Nanobody substitutions at the surface of a Paenibacillus NTF2 family protein

The surface this nanobody covers is assembled from a helix, several strands and neighbouring loops, and it mixes hydrophobic side chains with charged ones. It belongs to a nuclear transport factor 2 family protein from Paenibacillus. All structures here are models, and every verdict on binding is predicted from them, not measured.

Target sequence: MLTSLANPIQKFIEATNDHNMKALLSVFNDSSVVSDHGRDFSGLKEIKEWADTYYIGMNVTLEIKEATGTGDNYFVSTVVTGDFEGGPFPFDFHFSVNNDVIACLEIIG

Starting nanobody: QVQLQESGGGLVQAGGSLRLSCAASGNISSKSPMGWYRQAPGKEREFVAAIVKPGGTDYADSVKGRFTISRDNAKNTVYLQMNSLKPEDTAVYYCASYFAYYWGQGTQVTVSS

Here is the predicted structure of the unmutated complex.
């Protein structure tokens, strides 16, 4: 399941579960957008702020339940845990990739 | 089970103030990230404000300087102080747990010109 995903998505998931901010940011660039809870975080500075506040900074750990997609577009169903009470909670990750970079990530709970 | 109950909405004149409350029950920790969202008729629900660990706050650009989110950990309650209200703030306001993705029933805020 993990190995069927595009390389930057595999790196994203591994970086998430290692809580490694540097590795996480390496799969994005200044054209990338993360959309989460109805907000857009554009470019590396905003994506780092999002990750510090809501993602790496909460020690989010994810488990893949399903993964589909080919080429440039992937849908990954997960459950997440972290430094919040409750869970695991279901979250869906919609990835668009371009030139070995995540161009767009939409997170839907 | 987790329940969120919003209160404090109502009708107010432009320039006025309202304070919304969100009481949380069940197993949602007072340390969990919490937020306020709003939905006007015919529009998508939009982010308003969040209070996150360790008490940091985050605001949509449209409300910065006018709205203040706060938390009373002893009461497991989150507040949204809304000042300098404008007609475009008219919406149903929802409290939400960030990670549980649970929404309250909403409270109507109507700002008359």
């Amino acid at each position: 399941m993990l190995t069927s995903l595009a390389n930057p998505i595999q790196k994203f998931i591994e970086a998430t579960n290692d809580h490694n901010m540097k590795a996480l940011l390496s799969v994005f660039n200044d054209s990338s957008v993360v959309s989460d809870h109805g907000r857009d975080f554009s470019g590396l500075k905003e994506i780092k702020e999002w990750a510090d506040t809501y993602y790496i900074g909460m020690n989010v750990t994810l488990e893949i339940k399903e993964a589909t997609g080919t080429g440039d577009n992937y849908f990954v169903s997960t459950v997440v845990t972290g430094d919040f009470e409750g869970g695991p909670f279901p979250f869906d990750f919609h990835f668009s990739v371009n030139n070995d970079v995540i161009a767009c990530l939409e997170i839907i709970g | 089970q987790v329940q969120l109950q919003e209160s404090g909405g109502g009708l107010v004149q432009a320039g006025g103030s309202l304070r919304l409350s969100c009481a949380a029950s069940g197993n949602i920790s007072s340390k969990s990230p919490m937020g306020w969202y709003r939905q006007a008729p015919g529009k998508e629900r939009e982010f308003v404000a969040a209070i996150v660990k360790p008490g940091g706050t985050d605001y949509a650009d449209s409300v910065k300087g006018r709205f203040t989110i706060s938390r009373d950990n002893a009461k497991n309650t989150v507040y949204l102080q809304m000042n300098s209200l404008k007609p475009e703030d008219t919406a149903v306001y929802y409290c939400a747990s960030y990670f549980a993705y649970y929404w309250g029933q909403g409270t109507q805020v109507t700002v008359s010109s």

Numbering is sequential along each chain, with no antibody scheme applied. At the start, the binder's CDR1 lies against target Met58 and Glu85, CDR2 meets Arg39 and the helix residues Thr53 and Tyr54, and CDR3 reaches Asp36, His37 and a cluster of nonpolar side chains. Each variant changes the binder and is compared with the working design, the best so far.

The variant p.Ser29Phe/p.Ser30Thr/p.Pro33Ile is predicted to be helpful and becomes the working design. Ser29 only rested against target Glu85, whereas Phe29 hydrogen-bonds to it through the backbone. Thr30 adds a hydrogen bond to Glu85 where serine had no steady contact, and binder Lys31 now packs there too. Ile33 keeps proline's contact with target Met58 and extends to Tyr54. Both the polar and the nonpolar additions could contribute, so no single substitution earns the credit.

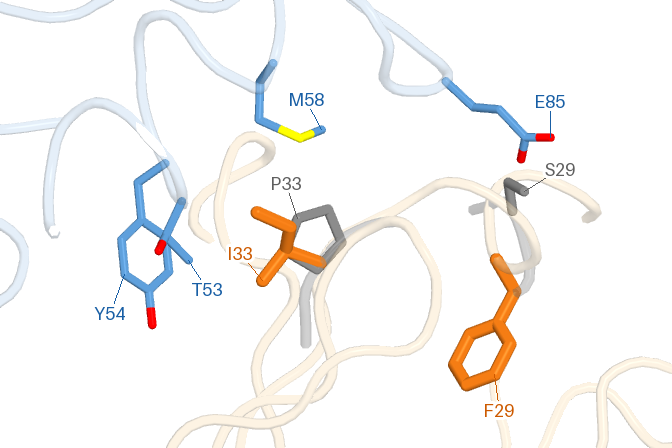
The p.Pro33Ile and p.Ser29Phe sites, with old side chains in gray, new ones in orange and target Thr53, Tyr54, Met58 and Glu85 in blue. Here and below, any dashes link polar atoms that lie close in one sampled model; a bond that most other predictions lack is treated as absent in the text.

With p.Ser32Glu, the modelled interaction gets stronger, and the substitution is kept. Ser32 only grazed target Glu85, while Glu32 forms a backbone hydrogen bond with it. Meanwhile binder Phe29 loses its bond to Glu85, and Tyr98 loses one to target His37. Since the new bond involves backbone, the benefit may come from how CDR1 sits, more than from the added charge.

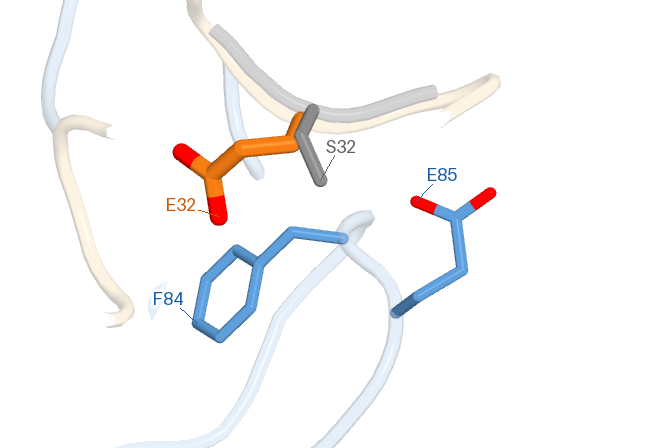
The p.Ser32Glu site beside target Phe84 and Glu85.

The substitution p.Asp58His is predicted to be very harmful and is dropped. Binder Asp58 forms a salt bridge with target Arg39 and a hydrogen bond with Tyr54, but with histidine the complex has no reliable pose. A bulkier, largely neutral ring is probably a poor replacement for a carboxylate facing arginine.

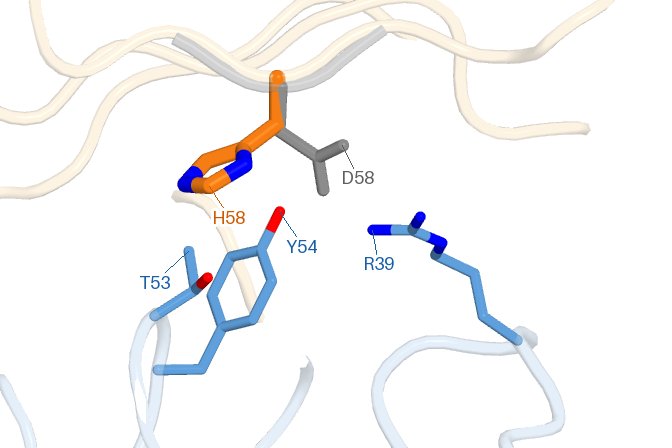
The p.Asp58His variant laid onto the earlier pose, near target Arg39, Thr53 and Tyr54.

For p.Lys53Arg/p.Tyr98Ile/p.Tyr101Gly, the predicted effect is strongly negative, and the working design stands. Binder Lys53 touched target Met58 and paired with Asp83. Tyr98 hydrogen-bonded to target Asp36 and His37 while lying against Tyr54, and Tyr101 contacted His37, Phe91 and Gly109. The variant yields no trustworthy pose, and this comparison cannot apportion the blame.

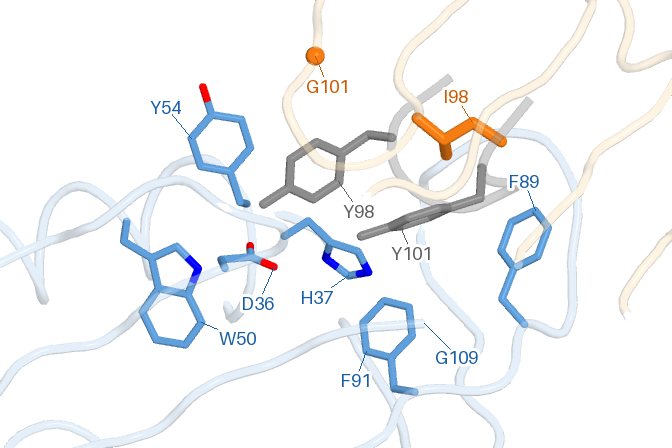
The p.Tyr98Ile and p.Tyr101Gly sites among target Asp36, His37, Tyr54, Phe91 and Gly109.

On its own, p.Tyr101Phe underperforms in silico and is not kept. Removing the hydroxyl removes the hydrogen bond to the backbone of target Gly109. The ring also loses touch with Phe91 and Gly109, leaving only His37, although binder Phe29 regains its backbone bond to Glu85. The hydroxyl may be what holds a ring this large in a useful position.

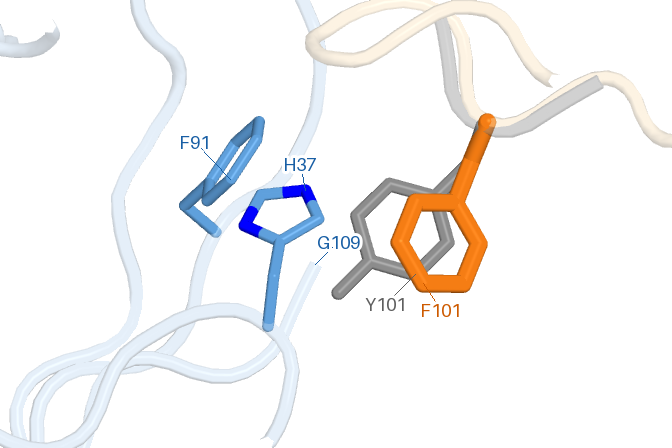
The p.Tyr101Phe site with target His37, Phe91 and Gly109.

With p.Phe99Leu, the modelled interaction gets much weaker, so phenylalanine stays. Binder Phe99 nestles among target Met58, Val60, Phe84, Phe89 and Phe91, and with leucine the binder cannot be placed with confidence. Hydrophobicity alone seems insufficient, and this aromatic-rich pocket probably needs the size and flat face of a ring.

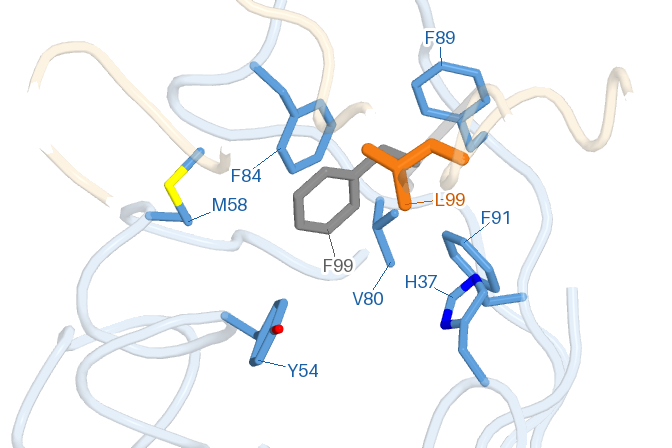
The p.Phe99Leu site surrounded by target Met58, Phe84, Phe89 and Phe91.

The combination p.Phe29Tyr/p.Lys53Trp/p.Tyr101Gln underperforms badly in silico and is discarded. Tyr29 sits more fully against target Glu85 than phenylalanine did. However, Trp53 finds no stable partner where lysine had target Met58 and Asp83, and Gln101 exchanges tyrosine's contacts for one with Phe89. These losses plausibly outweigh the gain, though their shares are unknown.

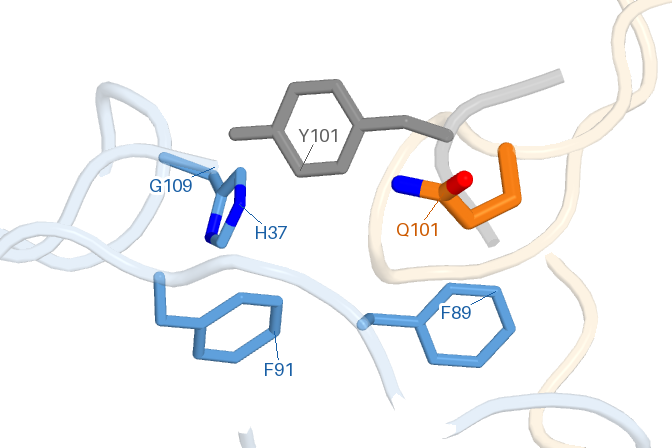
The p.Tyr101Gln site near target His37, Phe89, Phe91 and Gly109.

The variant p.Ile33Tyr/p.Tyr98Ser/p.Phe99Val is predicted to be severely harmful and is set aside. No dependable pose emerges. Serine and valine are much smaller than the CDR3 rings that reached target Asp36 and filled the pocket, while tyrosine adds bulk where Ile33 met target Tyr54 and Met58. Any of these changes could be responsible.

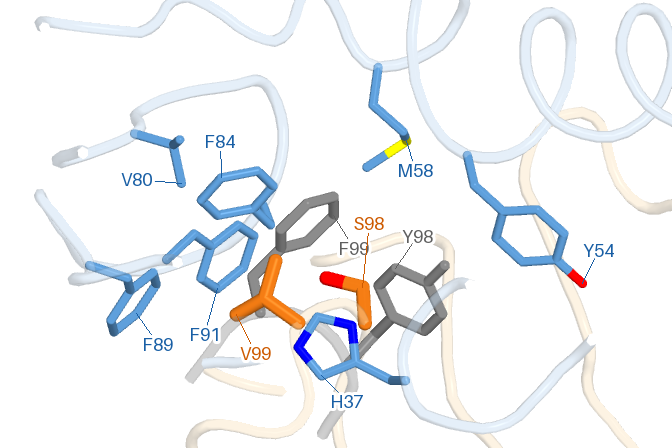
The p.Phe99Val and p.Tyr98Ser sites with target His37, Tyr54, Met58, Phe84, Phe89 and Phe91.

For p.Ala100Leu, the predicted effect is large and negative, and alanine is retained. Both side chains lie against target Phe89, so the extra bulk finds no new partner. Elsewhere, binder Ile28 gains contact with target Glu85 and Tyr101 bonds to His37, while Lys53 loses its salt bridge to Asp83. Leucine may nudge the binder out of position, but the contacts do not clearly explain so large a drop.

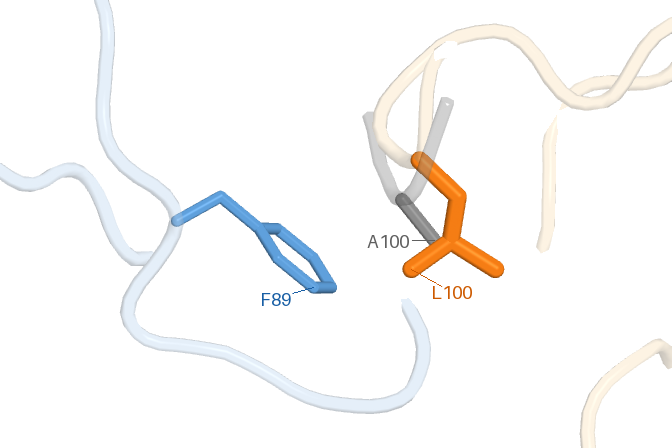
The p.Ala100Leu site against target Phe89.

With p.Lys31Pro/p.Val52Lys/p.Tyr98Ala, the modelled interaction weakens sharply, and none is kept. Binder Lys31 lay along target Asp83, Phe84 and Glu85, with a backbone bond to Glu85, and Val52 touched target Thr53. Proline constrains the backbone and lacks an amide hydrogen, lysine puts charge into a small packing site, and alanine removes Tyr98's ring and hydroxyl. The pose is too uncertain to separate these effects.

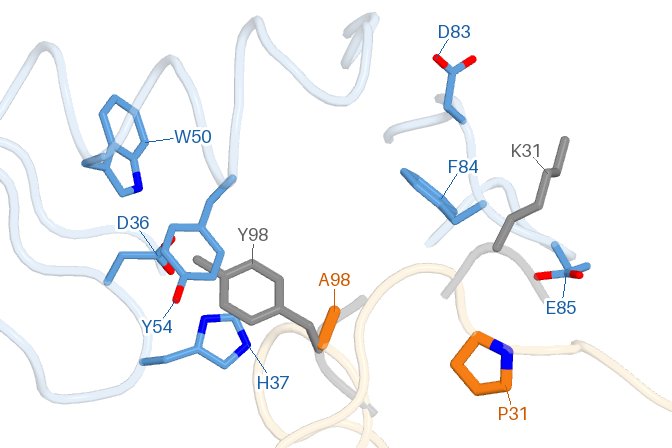
The p.Tyr98Ala and p.Lys31Pro sites laid onto the earlier pose, near target Asp36, His37, Tyr54, Asp83, Phe84 and Glu85.

The substitution p.Phe99Tyr underperforms in silico, leaving the working design unchanged. Tyrosine hydrogen-bonds to the backbone of target Tyr54 and still meets Met58, Phe84 and Phe89, but it loses Val60 and Phe91. Binder Lys53 also loses its salt bridge. The hydroxyl apparently shifts the ring, and the new bond does not repay the lost packing.

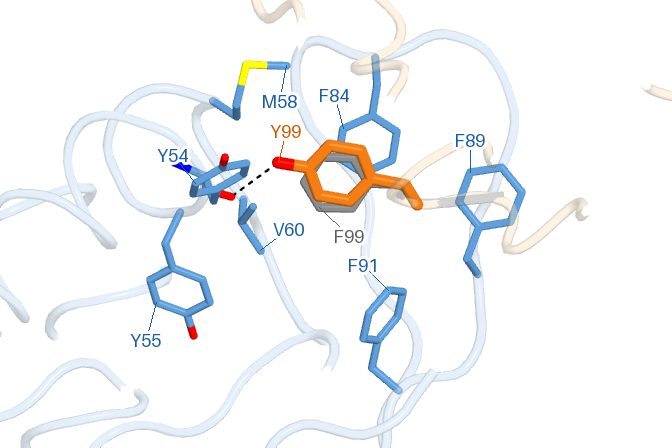
The p.Phe99Tyr site with target Tyr54, Met58, Val60, Phe84, Phe89 and Phe91.

Taken alone, p.Lys53Arg is predicted to be very harmful and is rejected. Arginine keeps the positive charge that paired with target Asp83, yet no credible pose results. Its broad guanidinium group may fit poorly beside target Met58, although the contacts cannot confirm this. This substitution could by itself account for the earlier result of p.Lys53Arg/p.Tyr98Ile/p.Tyr101Gly.

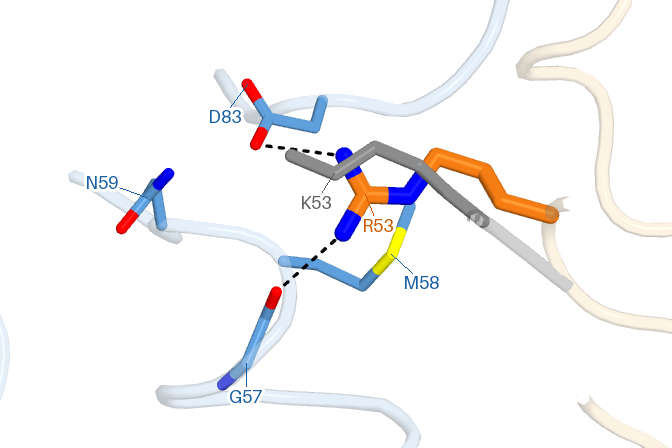
The p.Lys53Arg site beside target Gly57, Met58, Asn59 and Asp83.

For p.Glu32Ile/p.Val52Gly/p.Phe99Glu, the predicted effect is heavily negative, and the variant is dropped. The model settles on no reliable arrangement. Placing a carboxylate in Phe99's nonpolar pocket is an obvious suspect, but the variant also alters a residue bonded to target Glu85 and removes the side chain touching target Thr53.

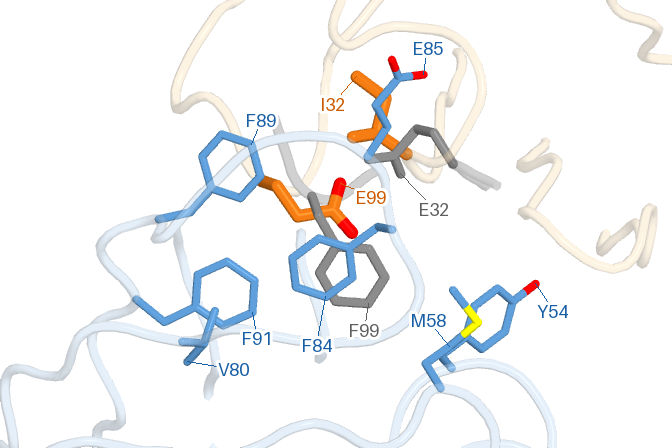
The p.Phe99Glu and p.Glu32Ile sites with target Met58, Phe84, Glu85, Phe89 and Phe91.

The variant p.Phe29Tyr/p.Thr30Lys/p.Lys31Ile falls far short of the working design in silico and is not adopted. Thr30 and Lys31 both hydrogen-bonded to target Glu85, whereas the new residues at 29, 30 and 31 merely brush target Gly86, Phe89 and Glu85, respectively. Binder Tyr98 shifts from target His37 toward Asp36, and Phe99 leaves Met58 and picks up His37. This spread of changes suggests that CDR1 helps position the whole binder.

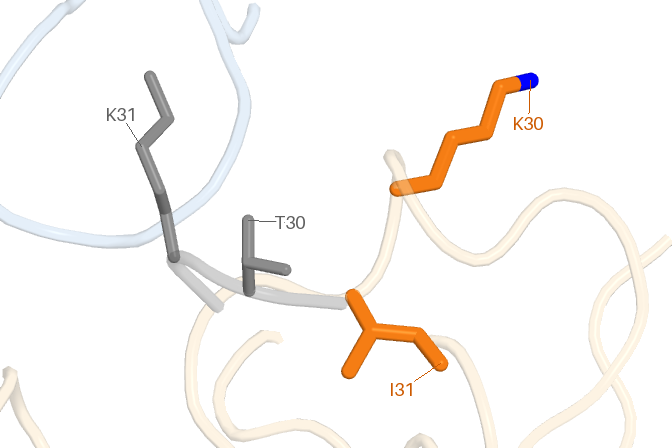
The p.Lys31Ile and p.Thr30Lys sites, with the old binder laid onto the new pose and no target residue close enough to draw.

With p.Asp58Tyr, the modelled interaction becomes far weaker, so aspartate stays. As with histidine, the binder has no convincing pose. Tyrosine can hydrogen-bond but cannot replace the salt bridge to target Arg39, and both results point to a need for small size, negative charge or both.

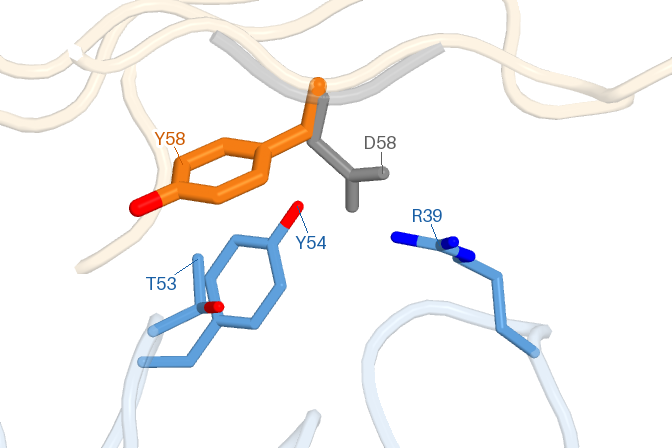
The p.Asp58Tyr variant laid onto the earlier pose, near target Arg39, Thr53 and Tyr54.

The substitution p.Phe99Ala is predicted to be highly harmful and is discarded. Alanine still touches target Phe84 and Phe89 but no longer reaches Met58, Val60 or Phe91. Binder Tyr101 also loses Phe91, while the binder's framework Tyr37 gains a bond to the backbone of target His37. A methyl group presumably leaves much of the pocket empty.

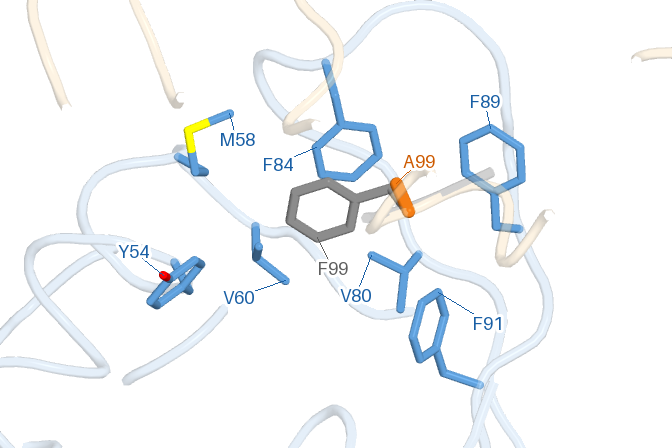
The p.Phe99Ala site among target Met58, Val60, Phe84, Phe89 and Phe91.

By itself, p.Tyr101Gly outperforms the working design in silico and is carried forward. Glycine gives up tyrosine's contacts with target His37, Phe91 and Gly109, but binder Tyr98 recovers a hydrogen bond to His37. Removing the side chain may let CDR3 settle better, which phenylalanine, still bulky but unanchored, would not allow. The earlier combination containing this substitution concealed its predicted benefit.

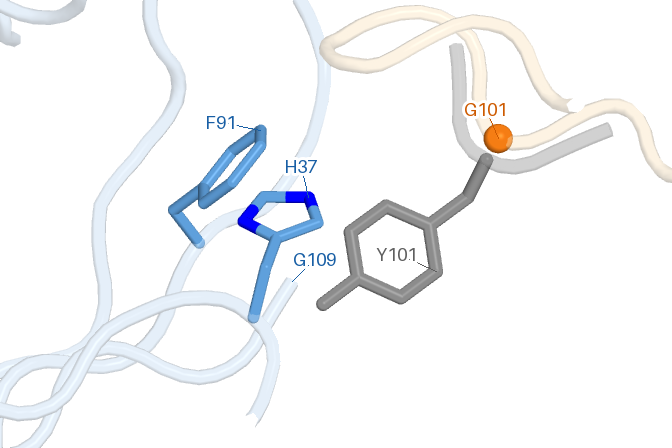
The p.Tyr101Gly site with target His37, Phe91 and Gly109.

For p.Lys31Arg/p.Ile33Ala/p.Tyr98Phe, the predicted effect is strongly negative, and the working design is retained. Arg31 keeps target Asp83 and Phe84 but loses Glu85, as do the backbone bonds of binder Thr30 and Glu32. Ala33 no longer reaches target Tyr54 or Met58. Phe98 preserves the ring's packing but loses the hydrogen bonds to target Asp36 and His37. New contacts from binder Tyr37 and Val52 evidently do not compensate, and no one substitution can be singled out.

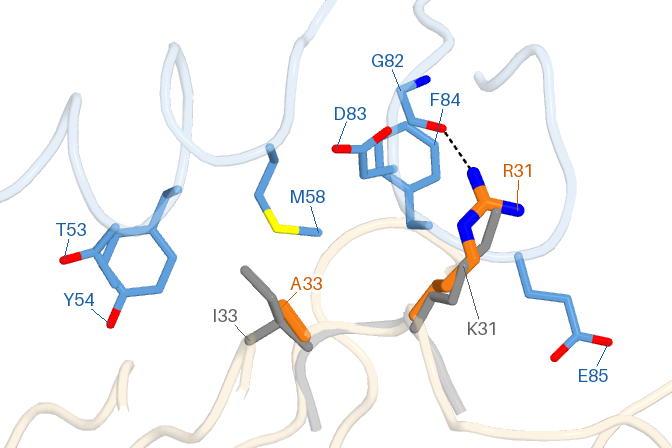
The p.Lys31Arg and p.Ile33Ala sites near target Tyr54, Met58, Asp83, Phe84 and Glu85.

With p.Phe99Ile, the modelled interaction gets much weaker, and the substitution is not kept. Isoleucine contacts target Phe84, Phe89 and Phe91 but misses Met58 and Val60. Binder Lys31 and Glu32 also lose their backbone bonds to target Glu85, and Lys31 leaves Asp83. An incomplete fit in the pocket seems to unsettle CDR1 as well.

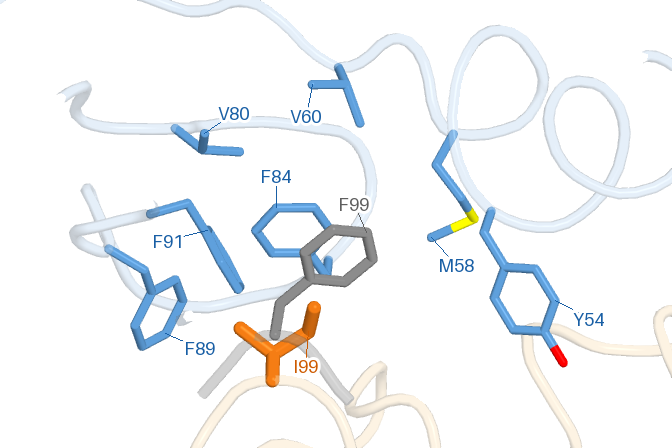
The p.Phe99Ile site among target Met58, Val60, Phe84, Phe89 and Phe91.

The best design overall is p.Ser29Phe/p.Ser30Thr/p.Ser32Glu/p.Pro33Ile/p.Tyr101Gly, which far outperforms the starting nanobody in silico and has a confidently modelled interface.

Final nanobody: QVQLQESGGGLVQAGGSLRLSCAASGNIFTKEIMGWYRQAPGKEREFVAAIVKPGGTDYADSVKGRFTISRDNAKNTVYLQMNSLKPEDTAVYYCASYFAGYWGQGTQVTVSS

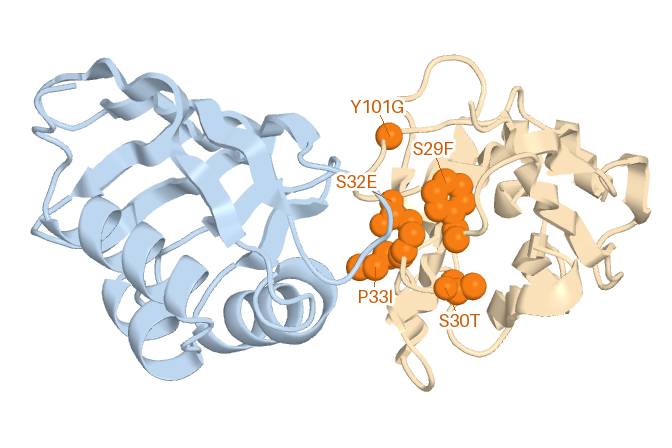
The whole final complex, with the target in pale blue, the binder in pale orange and side chains that differ from the start as orange spheres.

The predictions favor a binder that fills the pocket of target Met58, Val60, Phe84, Phe89 and Phe91 with phenylalanine at position 99, where smaller aliphatic residues and even tyrosine do worse. They favor aspartate at binder position 58, facing target Arg39 and Tyr54. In CDR1, they favor Thr30, Lys31 and Glu32 hydrogen-bonding to target Glu85, largely through backbone, with Ile33 covering Tyr54 and Met58. Binder Tyr98 offers both a ring and hydrogen bonds to the Asp36 and His37 region, although it is only ever replaced in combinations.

Around these anchors, the predictions favor restraint: alanine at binder position 100, glycine at 101 and lysine at 53, which in the final model bonds to the backbone of target Gly57 instead of pairing with Asp83. They argue against rings at binder position 58, extra bulk at 100, arginine at 53 and substitutions that pull CDR1 away from target Glu85.